The target is small, acid-soluble spore protein N from Thalassobacillus.

Target sequence: MSYYQNKQEAFQHASNKVNDAERTADDILMAIHEADYGTELAHLKEEVNQAYQQVEKALTVASEHQETQLKSYKEQLDKIRNQLL

Starting minibinder: SSSSSSSSSSEEERILQILASLFMLQFKREAQNIRDNNENEEDEEEEEEIIEEIAKLFEQKVEKWKRTIEEKFPSEEVERVFSEMAKEFYSSQ

Predicted starting complex, target first:
Amino acid sequence: MSYYQNKQEAFQHASNKVNDAERTADDILMAIHEADYGTELAHLKEEVNQAYQQVEKALTVASEHQETQLKSYKEQLDKIRNQLL
Amino acid sequence: SSSSSSSSSSEEERILQILASLFMLQFKREAQNIRDNNENEEDEEEEEEIIEEIAKLFEQKVEKWKRTIEEKFPSEEVERVFSEMAKEFYSSQ
């Protein structure tokens, strides 16, 4: 998906990917003291990278209204990416 | 931050920080939904009600998050991360 035809579709797709990354939190919490938490961390890393890419794509076409929110998502996702290194 | 030579406690703190960051991400999305549902409001009194609603959401969600997290993580680490999250939230108001 290299580009979107309107700003609303791009924003919604980025928001959906952010939601996907958020949903891995429960899986990690359940796995933190189990042998398979490394698998859940790898899954989170993939989801966060995908969400970050979609947020960046949405920023290229975002309205001023959307830009503030997308920048906030980007900052938080970048923080999470650094925590995962 | 934690020393890289420390294995389990260092990793545990890192995971807790990641979970806190995911919580803040989720909260920011939900707060935006509240703003979107009220975007036609231009009255300053209505704006204050929106801000109060968002603050109430934060307190409700962080209380639930904190109780869940305390089952798996040391209380000292949880309180420290909670303070950082609250500071981040209230500095953005």

Every structure and binding outcome here is a computer prediction, and none has been measured in the lab.

## Candidate 1: I18Q and K72Q

In the starting design, our baseline, Ile18 on helix 1 rests against the target's Gln83 and Leu84. Lys72 on helix 2 meets the target's Leu29, Ile32 and His33, with a backbone hydrogen bond to His33.

Introduced into this binder, the pair is a large setback for predicted binding. No reliable binding position emerges. A polar amide may suit Leu84 poorly, but either swap could be responsible.

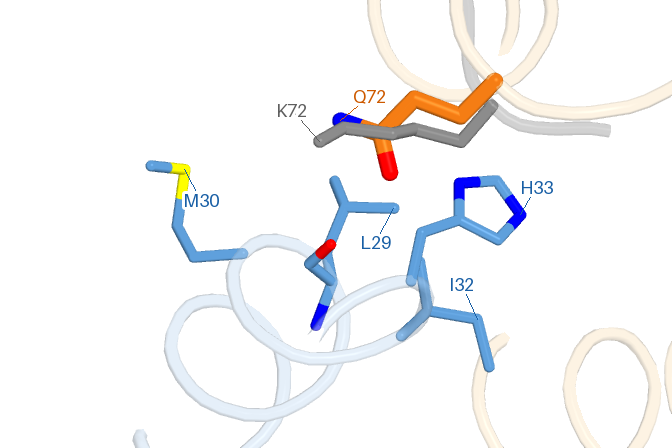
K72Q overlaid on the baseline pose near target Leu29, Ile32 and His33, with the old side chain gray, the new one orange and the target blue. These views use one predicted model apiece and draw its polar contacts as dashes; only those that persist from model to model count as bonds in the text.

## Candidate 2: R14Q and L25H

Both sit on helix 1. Arg14 hydrogen-bonds to the backbone of the target's Gln83, Leu84 and Leu85, while Leu25 nestles among its Val18, Glu22, Tyr73, Gln76 and Leu77.

What these swaps do, basically, is sharply reduce predicted binding. The binder's placement becomes uncertain. Histidine's polar ring plausibly fits badly in that largely greasy patch, though the arginine is gone too.

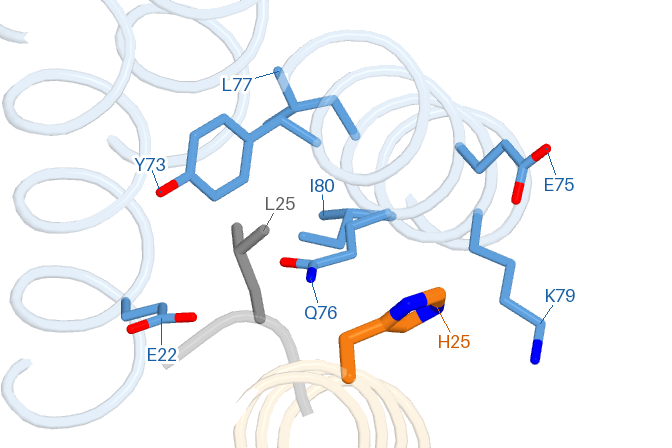
L25H with target Glu22, Tyr73, Gln76 and Leu77.

## Candidate 3: E12I and Q17N

On helix 1, Glu12 only grazes the target's His33, and Gln17 its Gln83.

The call on predicted binding is neutral. Ile12 finds no lasting partner. Asn17 leans on Gln83, which loses its hydrogen bond to the binder's Ser21. These edge positions probably contribute little, and the baseline stays.

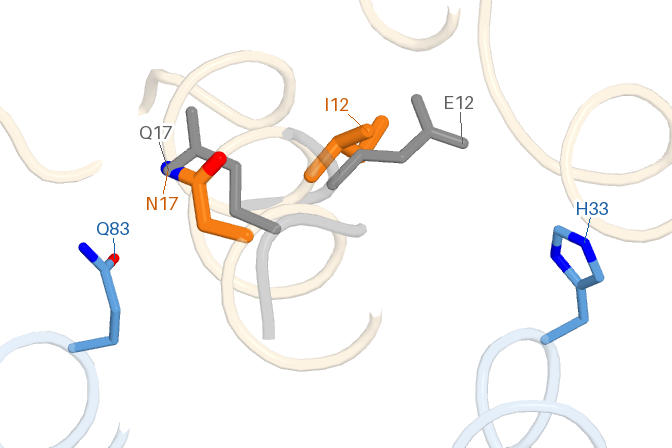
Q17N and E12I with target Gln83 and His33.

## Candidate 4: R14S and L25I

Serine replaces the arginine that bonds to the target's tail, and isoleucine replaces the leucine beside its Val18 and Leu77.

For predicted binding, the combination is highly detrimental. Ser14 loses the backbone hydrogen bonds, while Ile25 keeps all of leucine's partners except Glu22. The lost bonds could matter, as could isoleucine's branching close to the backbone, which changes its fit.

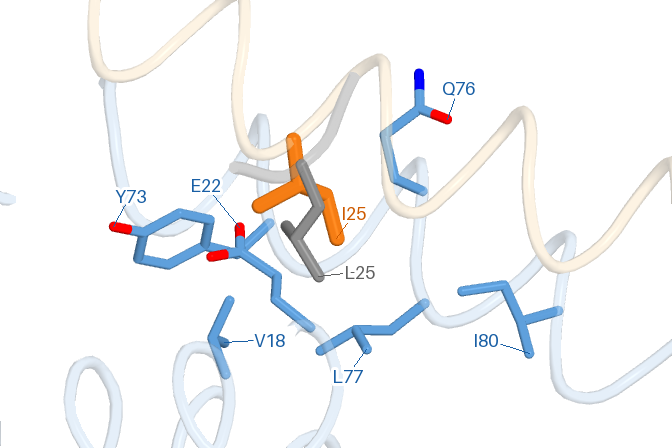
L25I with target Val18, Glu22, Tyr73 and Leu77.

## Candidate 5: L25G and R29F

Binder Arg29, a turn beyond Leu25, touches the target's Val18 and Tyr73, hydrogen-bonds to Asn19 and forms a salt bridge with Glu22. Leu25 shares several of those partners.

It would seem that these swaps leave predicted affinity far lower. No dependable complex appears. Glycine removes a whole side chain and tends to weaken helices, and phenylalanine cannot form a salt bridge, so both are suspects.

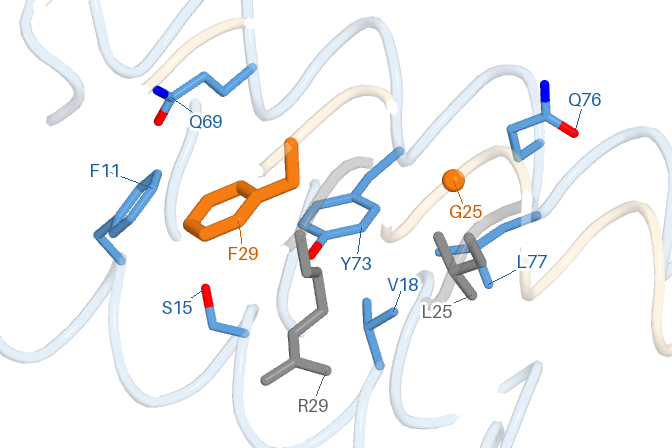
R29F and L25G with target Val18, Gln69, Tyr73 and Leu77.

## Candidate 6: I15W and I69Y

Ile15 on helix 1 contacts the target's Ile32 and Leu41, and Ile69 on helix 2 covers its Leu29.

Together, the swaps are a major setback for modelled binding. Trp15 reaches widely, including to the target's Ile28, Tyr37, Leu44 and Leu84, and Tyr69 hydrogen-bonds to its Asp26. But binder Leu22 loses the target's Ala25 and Leu44, suggesting that the added bulk disrupts neighboring packing.

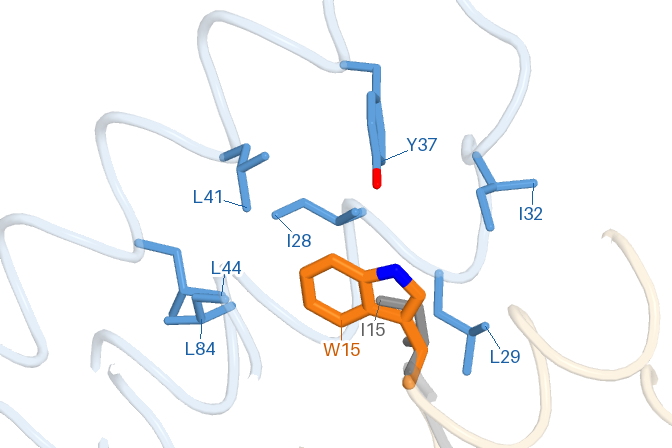
I15W with target Ile32, Tyr37, Leu41 and Leu44, the old binder overlaid on the new pose.

## Candidate 7: F73L and E88V

The binder's loop residue Phe73 lies against the target's Ile32. Glu88 on helix 3 brushes the target's Gln76 and Lys79.

These swaps basically leave predicted binding as it was. Leu73 just reaches Ile32 and His33, and Val88 makes no sustained contact. Neither original side chain looks essential, but the baseline is kept.

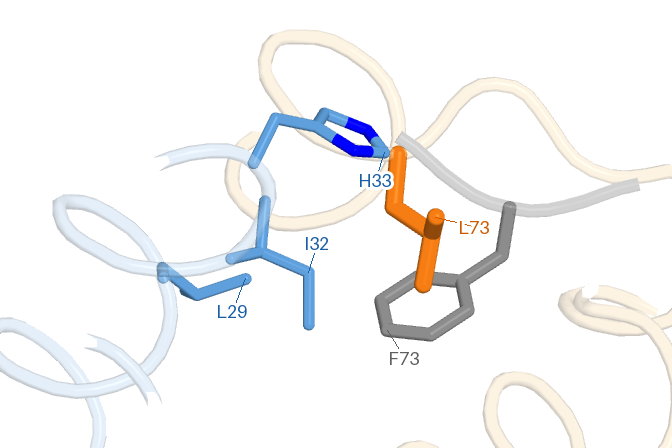
F73L with target Leu29, Ile32 and His33.

## Candidate 8: L25W and T68V

Leu25 occupies the patch around the target's Val18 and Tyr73, while Thr68 on helix 2 touches its Leu29.

The computed verdict on binding is unfavorable. Val68 keeps its partner, but the binder shifts. Trp25 leaves Val18 and Tyr73, picks up the target's Ala21 and Ile80, and hydrogen-bonds to Gln76. The ring may be too big for leucine's seat.

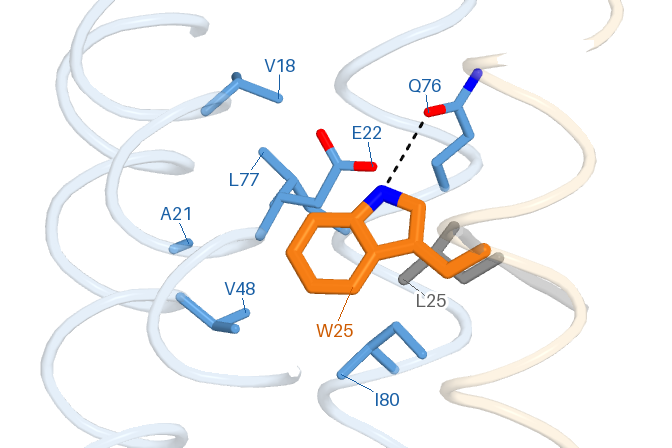
L25W with target Val18, Ala21, Gln76 and Ile80, the old binder overlaid on the new pose.

## Candidate 9: I18F and K28H

Ile18 sits against the target's Gln83 and Leu84. Lys28, further along helix 1, skims its Ser72 and Gln76.

For binding, this pair is predicted to be strongly detrimental. The binder has no convincing placement. Crowding by phenylalanine is a reasonable guess, since position 18 is the more engaged, but K28H cannot be cleared.

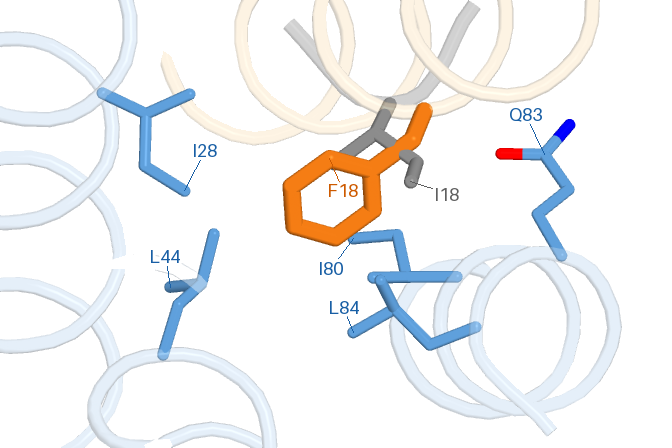
I18F with target Ile80, Gln83 and Leu84.

## Candidate 10: E11D and L25R

Glu11 on helix 1 touches the target's Tyr37, and Leu25 contacts its Val18, Tyr73 and Leu77.

Predicted affinity comes out much lower. The model cannot place the binder with confidence. Putting a charge among hydrophobic side chains is probably costly, although the shorter acid at position 11 may contribute.

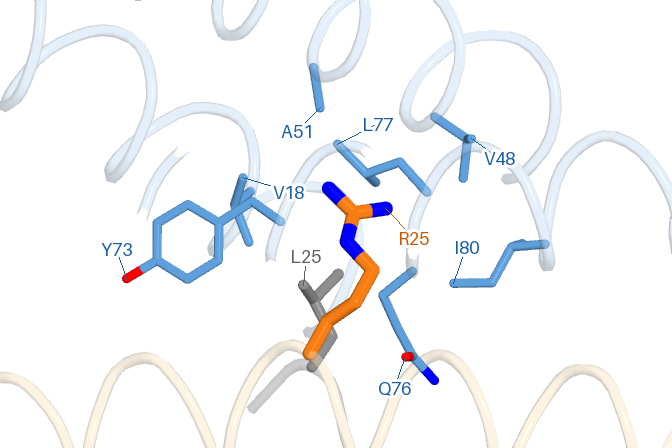
L25R overlaid on the baseline pose near target Val18, Tyr73 and Leu77.

## Candidate 11: I15M and L19Y

These helix 1 neighbors share a hydrophobic stretch of the target: Ile15 meets Ile32 and Leu41, and Leu19 meets Ala25 and Ile28.

The swaps deal predicted binding a large setback. Met15 trades both partners for the target's Ile28, while Tyr19 lies across its Ala25, Asp26 and Leu29. The larger ring or the floppier methionine may spoil a snug fit.

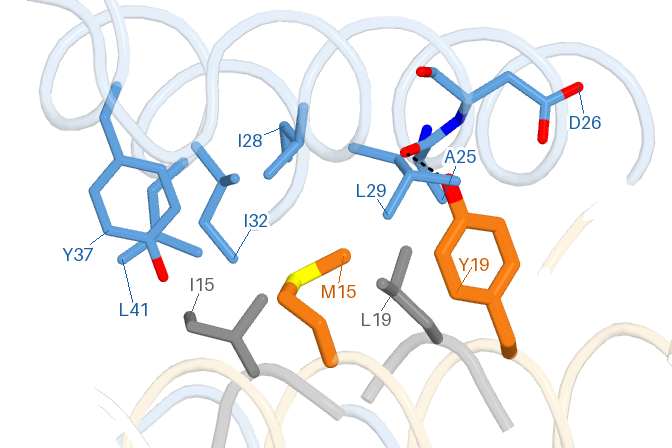
I15M and L19Y with target Ala25, Ile28, Leu29 and Ile32.

## Candidate 12: S5P and S7M

Ser5 and Ser7 lie in the binder's N-terminal loop, with no persistent target contact.

What this pair does is boost predicted binding, and it becomes the baseline. Pro5 stays free of the target, but Met7 settles against the target's Ile32 and Tyr37. Methionine plausibly extends the hydrophobic interface, and proline may stiffen the loop. Their shares cannot be separated.

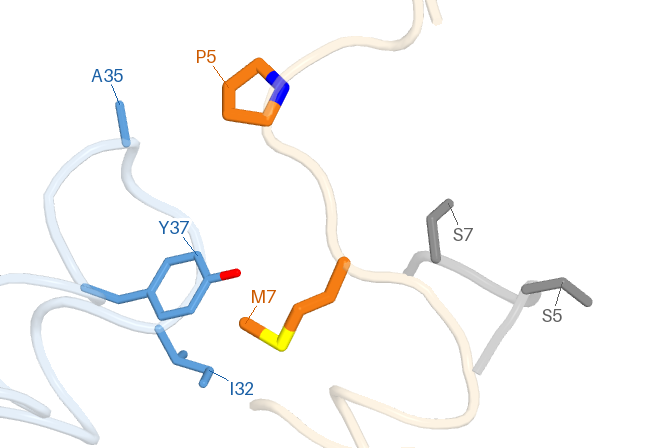
S7M and S5P with target Ile32, Ala35 and Tyr37, the old binder overlaid on the new pose.

## Candidate 13: I18V and F73L

Both swaps shrink a hydrophobic residue: Ile18 against the target's Gln83 and Leu84, and Phe73 against its Ile32.

The predicted effect on binding is judged neutral, so neither is kept. Val18 and Leu73 retain those partners. Valine preserves isoleucine's branched, nonpolar character, perhaps explaining why it is tolerated where the glutamine and phenylalanine candidates struggled.

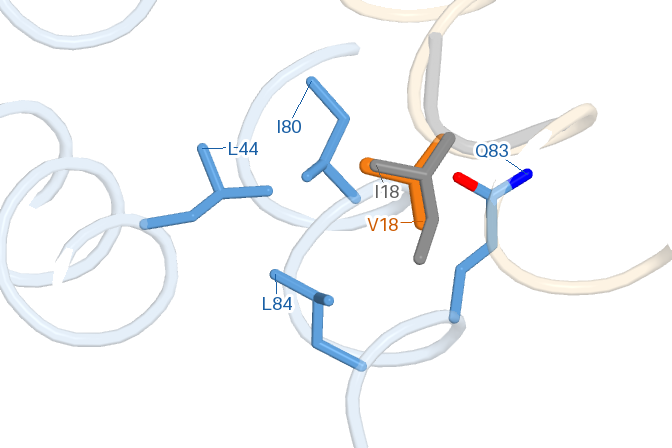
I18V with target Ile80, Gln83 and Leu84.

## Candidate 14: S4P and L22F

Loop residue Ser4 has no regular partner. Leu22, midway along helix 1, contacts the target's Ala25, Leu44 and Ile80.

For predicted binding, the swaps are beneficial, and both join the baseline. Phe22 keeps all three partners and adds the target's Ala21 and Glu22, while Pro4 grazes its His33. The small alanines likely leave room for a ring, though proline may help too.

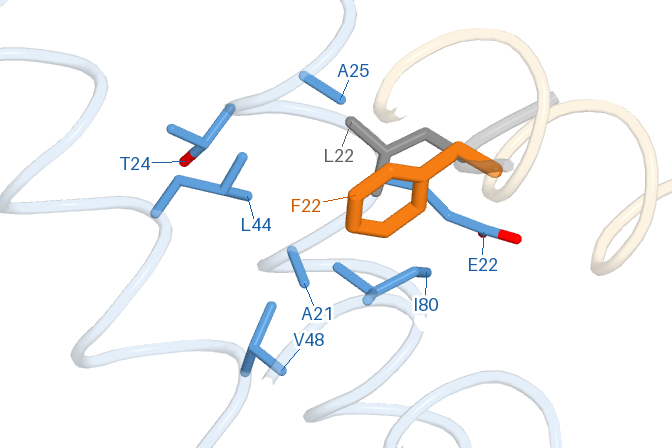
L22F with target Ala21, Ala25, Leu44 and Ile80.

## Candidate 15: S2E and L19F

Ser2, at the binder's tip, makes no steady contact. Leu19 now rests on the target's Ala25 and Leu29.

It would seem that this pair lowers modelled affinity. Glu2 remains unengaged, and Phe19 adds the target's Ile28 and Ile32. The extra contacts do not explain the drop, though the earlier tyrosine candidate also hints that rings fit awkwardly here.

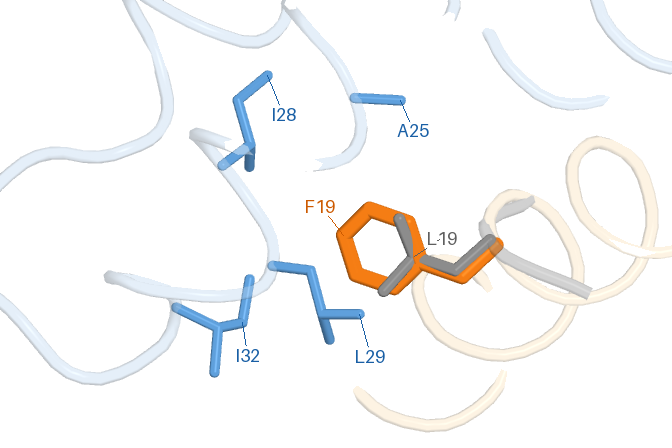
L19F with target Ala25, Ile28, Leu29 and Ile32.

## Candidate 16: R14S and Q32N

Arg14 still bonds to the backbone of the target's tail. Gln32 on helix 1 lightly touches the target's Thr68.

In this binder, the pair is a neutral change for predicted binding and is not kept. Ser14 lets go of the target, while Asn32 contacts its Gln69 and hydrogen-bonds to Tyr73. Unless these gains compensate, Arg14 looks dispensable, pointing toward L25I as the trouble in candidate 4, albeit on an older baseline.

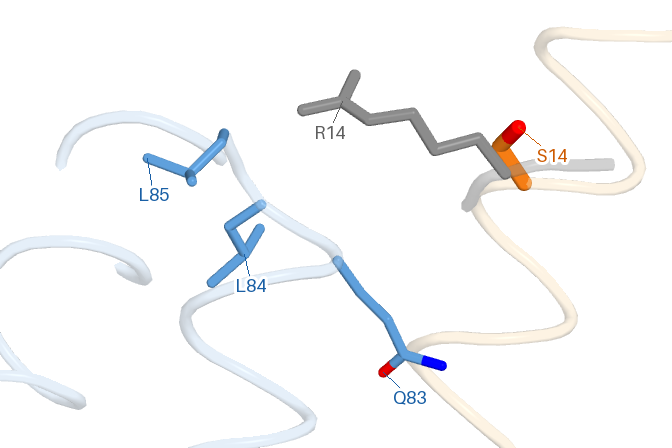
R14S with target Gln83, Leu84 and Leu85.

## Candidate 17: L19E and K28R

Leu19 lies on the target's Ala25 and Leu29, and Lys28 skims its Ser72 and Gln76.

Basically, the swaps leave predicted binding unchanged, and the baseline stands. Glu19 keeps both partners and hydrogen-bonds to Leu29's backbone, but approaches the target's like-charged Asp26. Arg28 leans on Gln76. Gains may offset repulsion, and position 19 seems more tolerant of charge than of rings.

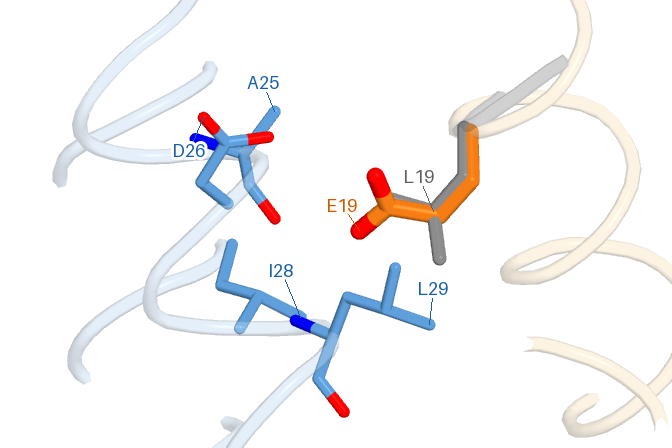
L19E with target Ala25, Asp26 and Leu29.

## What this target wants

The best design is candidate 14, carrying S4P, S5P, S7M and L22F. It is predicted to bind far better than the start, with a confidently modelled interface.

Final sequence: SSSPPSMSSSEEERILQILASFFMLQFKREAQNIRDNNENEEDEEEEEEIIEEIAKLFEQKVEKWKRTIEEKFPSEEVERVFSEMAKEFYSSQ

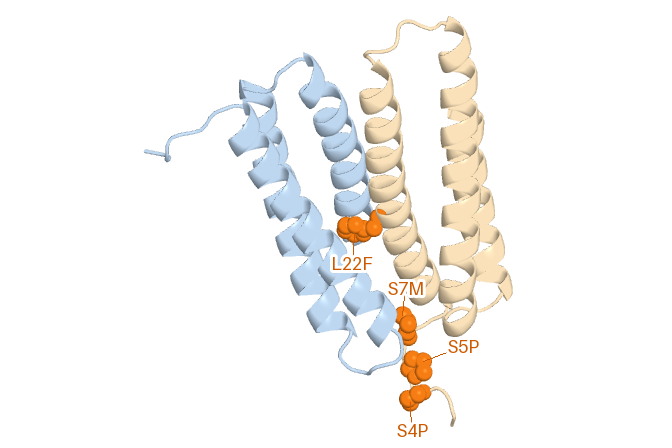
The final complex, target pale blue and binder pale orange, with changed side chains as orange spheres.

The predictions favor a hydrophobic stripe along binder helix 1: isoleucine at 15, isoleucine or valine at 18, leucine at 19, phenylalanine at 22 and leucine at 25. Methionine at 7, alongside the loop prolines, extends it toward the target's Ile32 and Tyr37. Binder Ile69 and Lys72 cover the target's Leu29, and Arg29 supplies a salt bridge to its Glu22. Positions 12, 17, 73 and 88, and perhaps 14, look more forgiving.

Because swaps came in pairs, individual blame remains an inference. Still, the predictions argue against rings at 15, 18 and 19, glutamine at 18, and above all replacing Leu25, since every candidate that did so fared worse.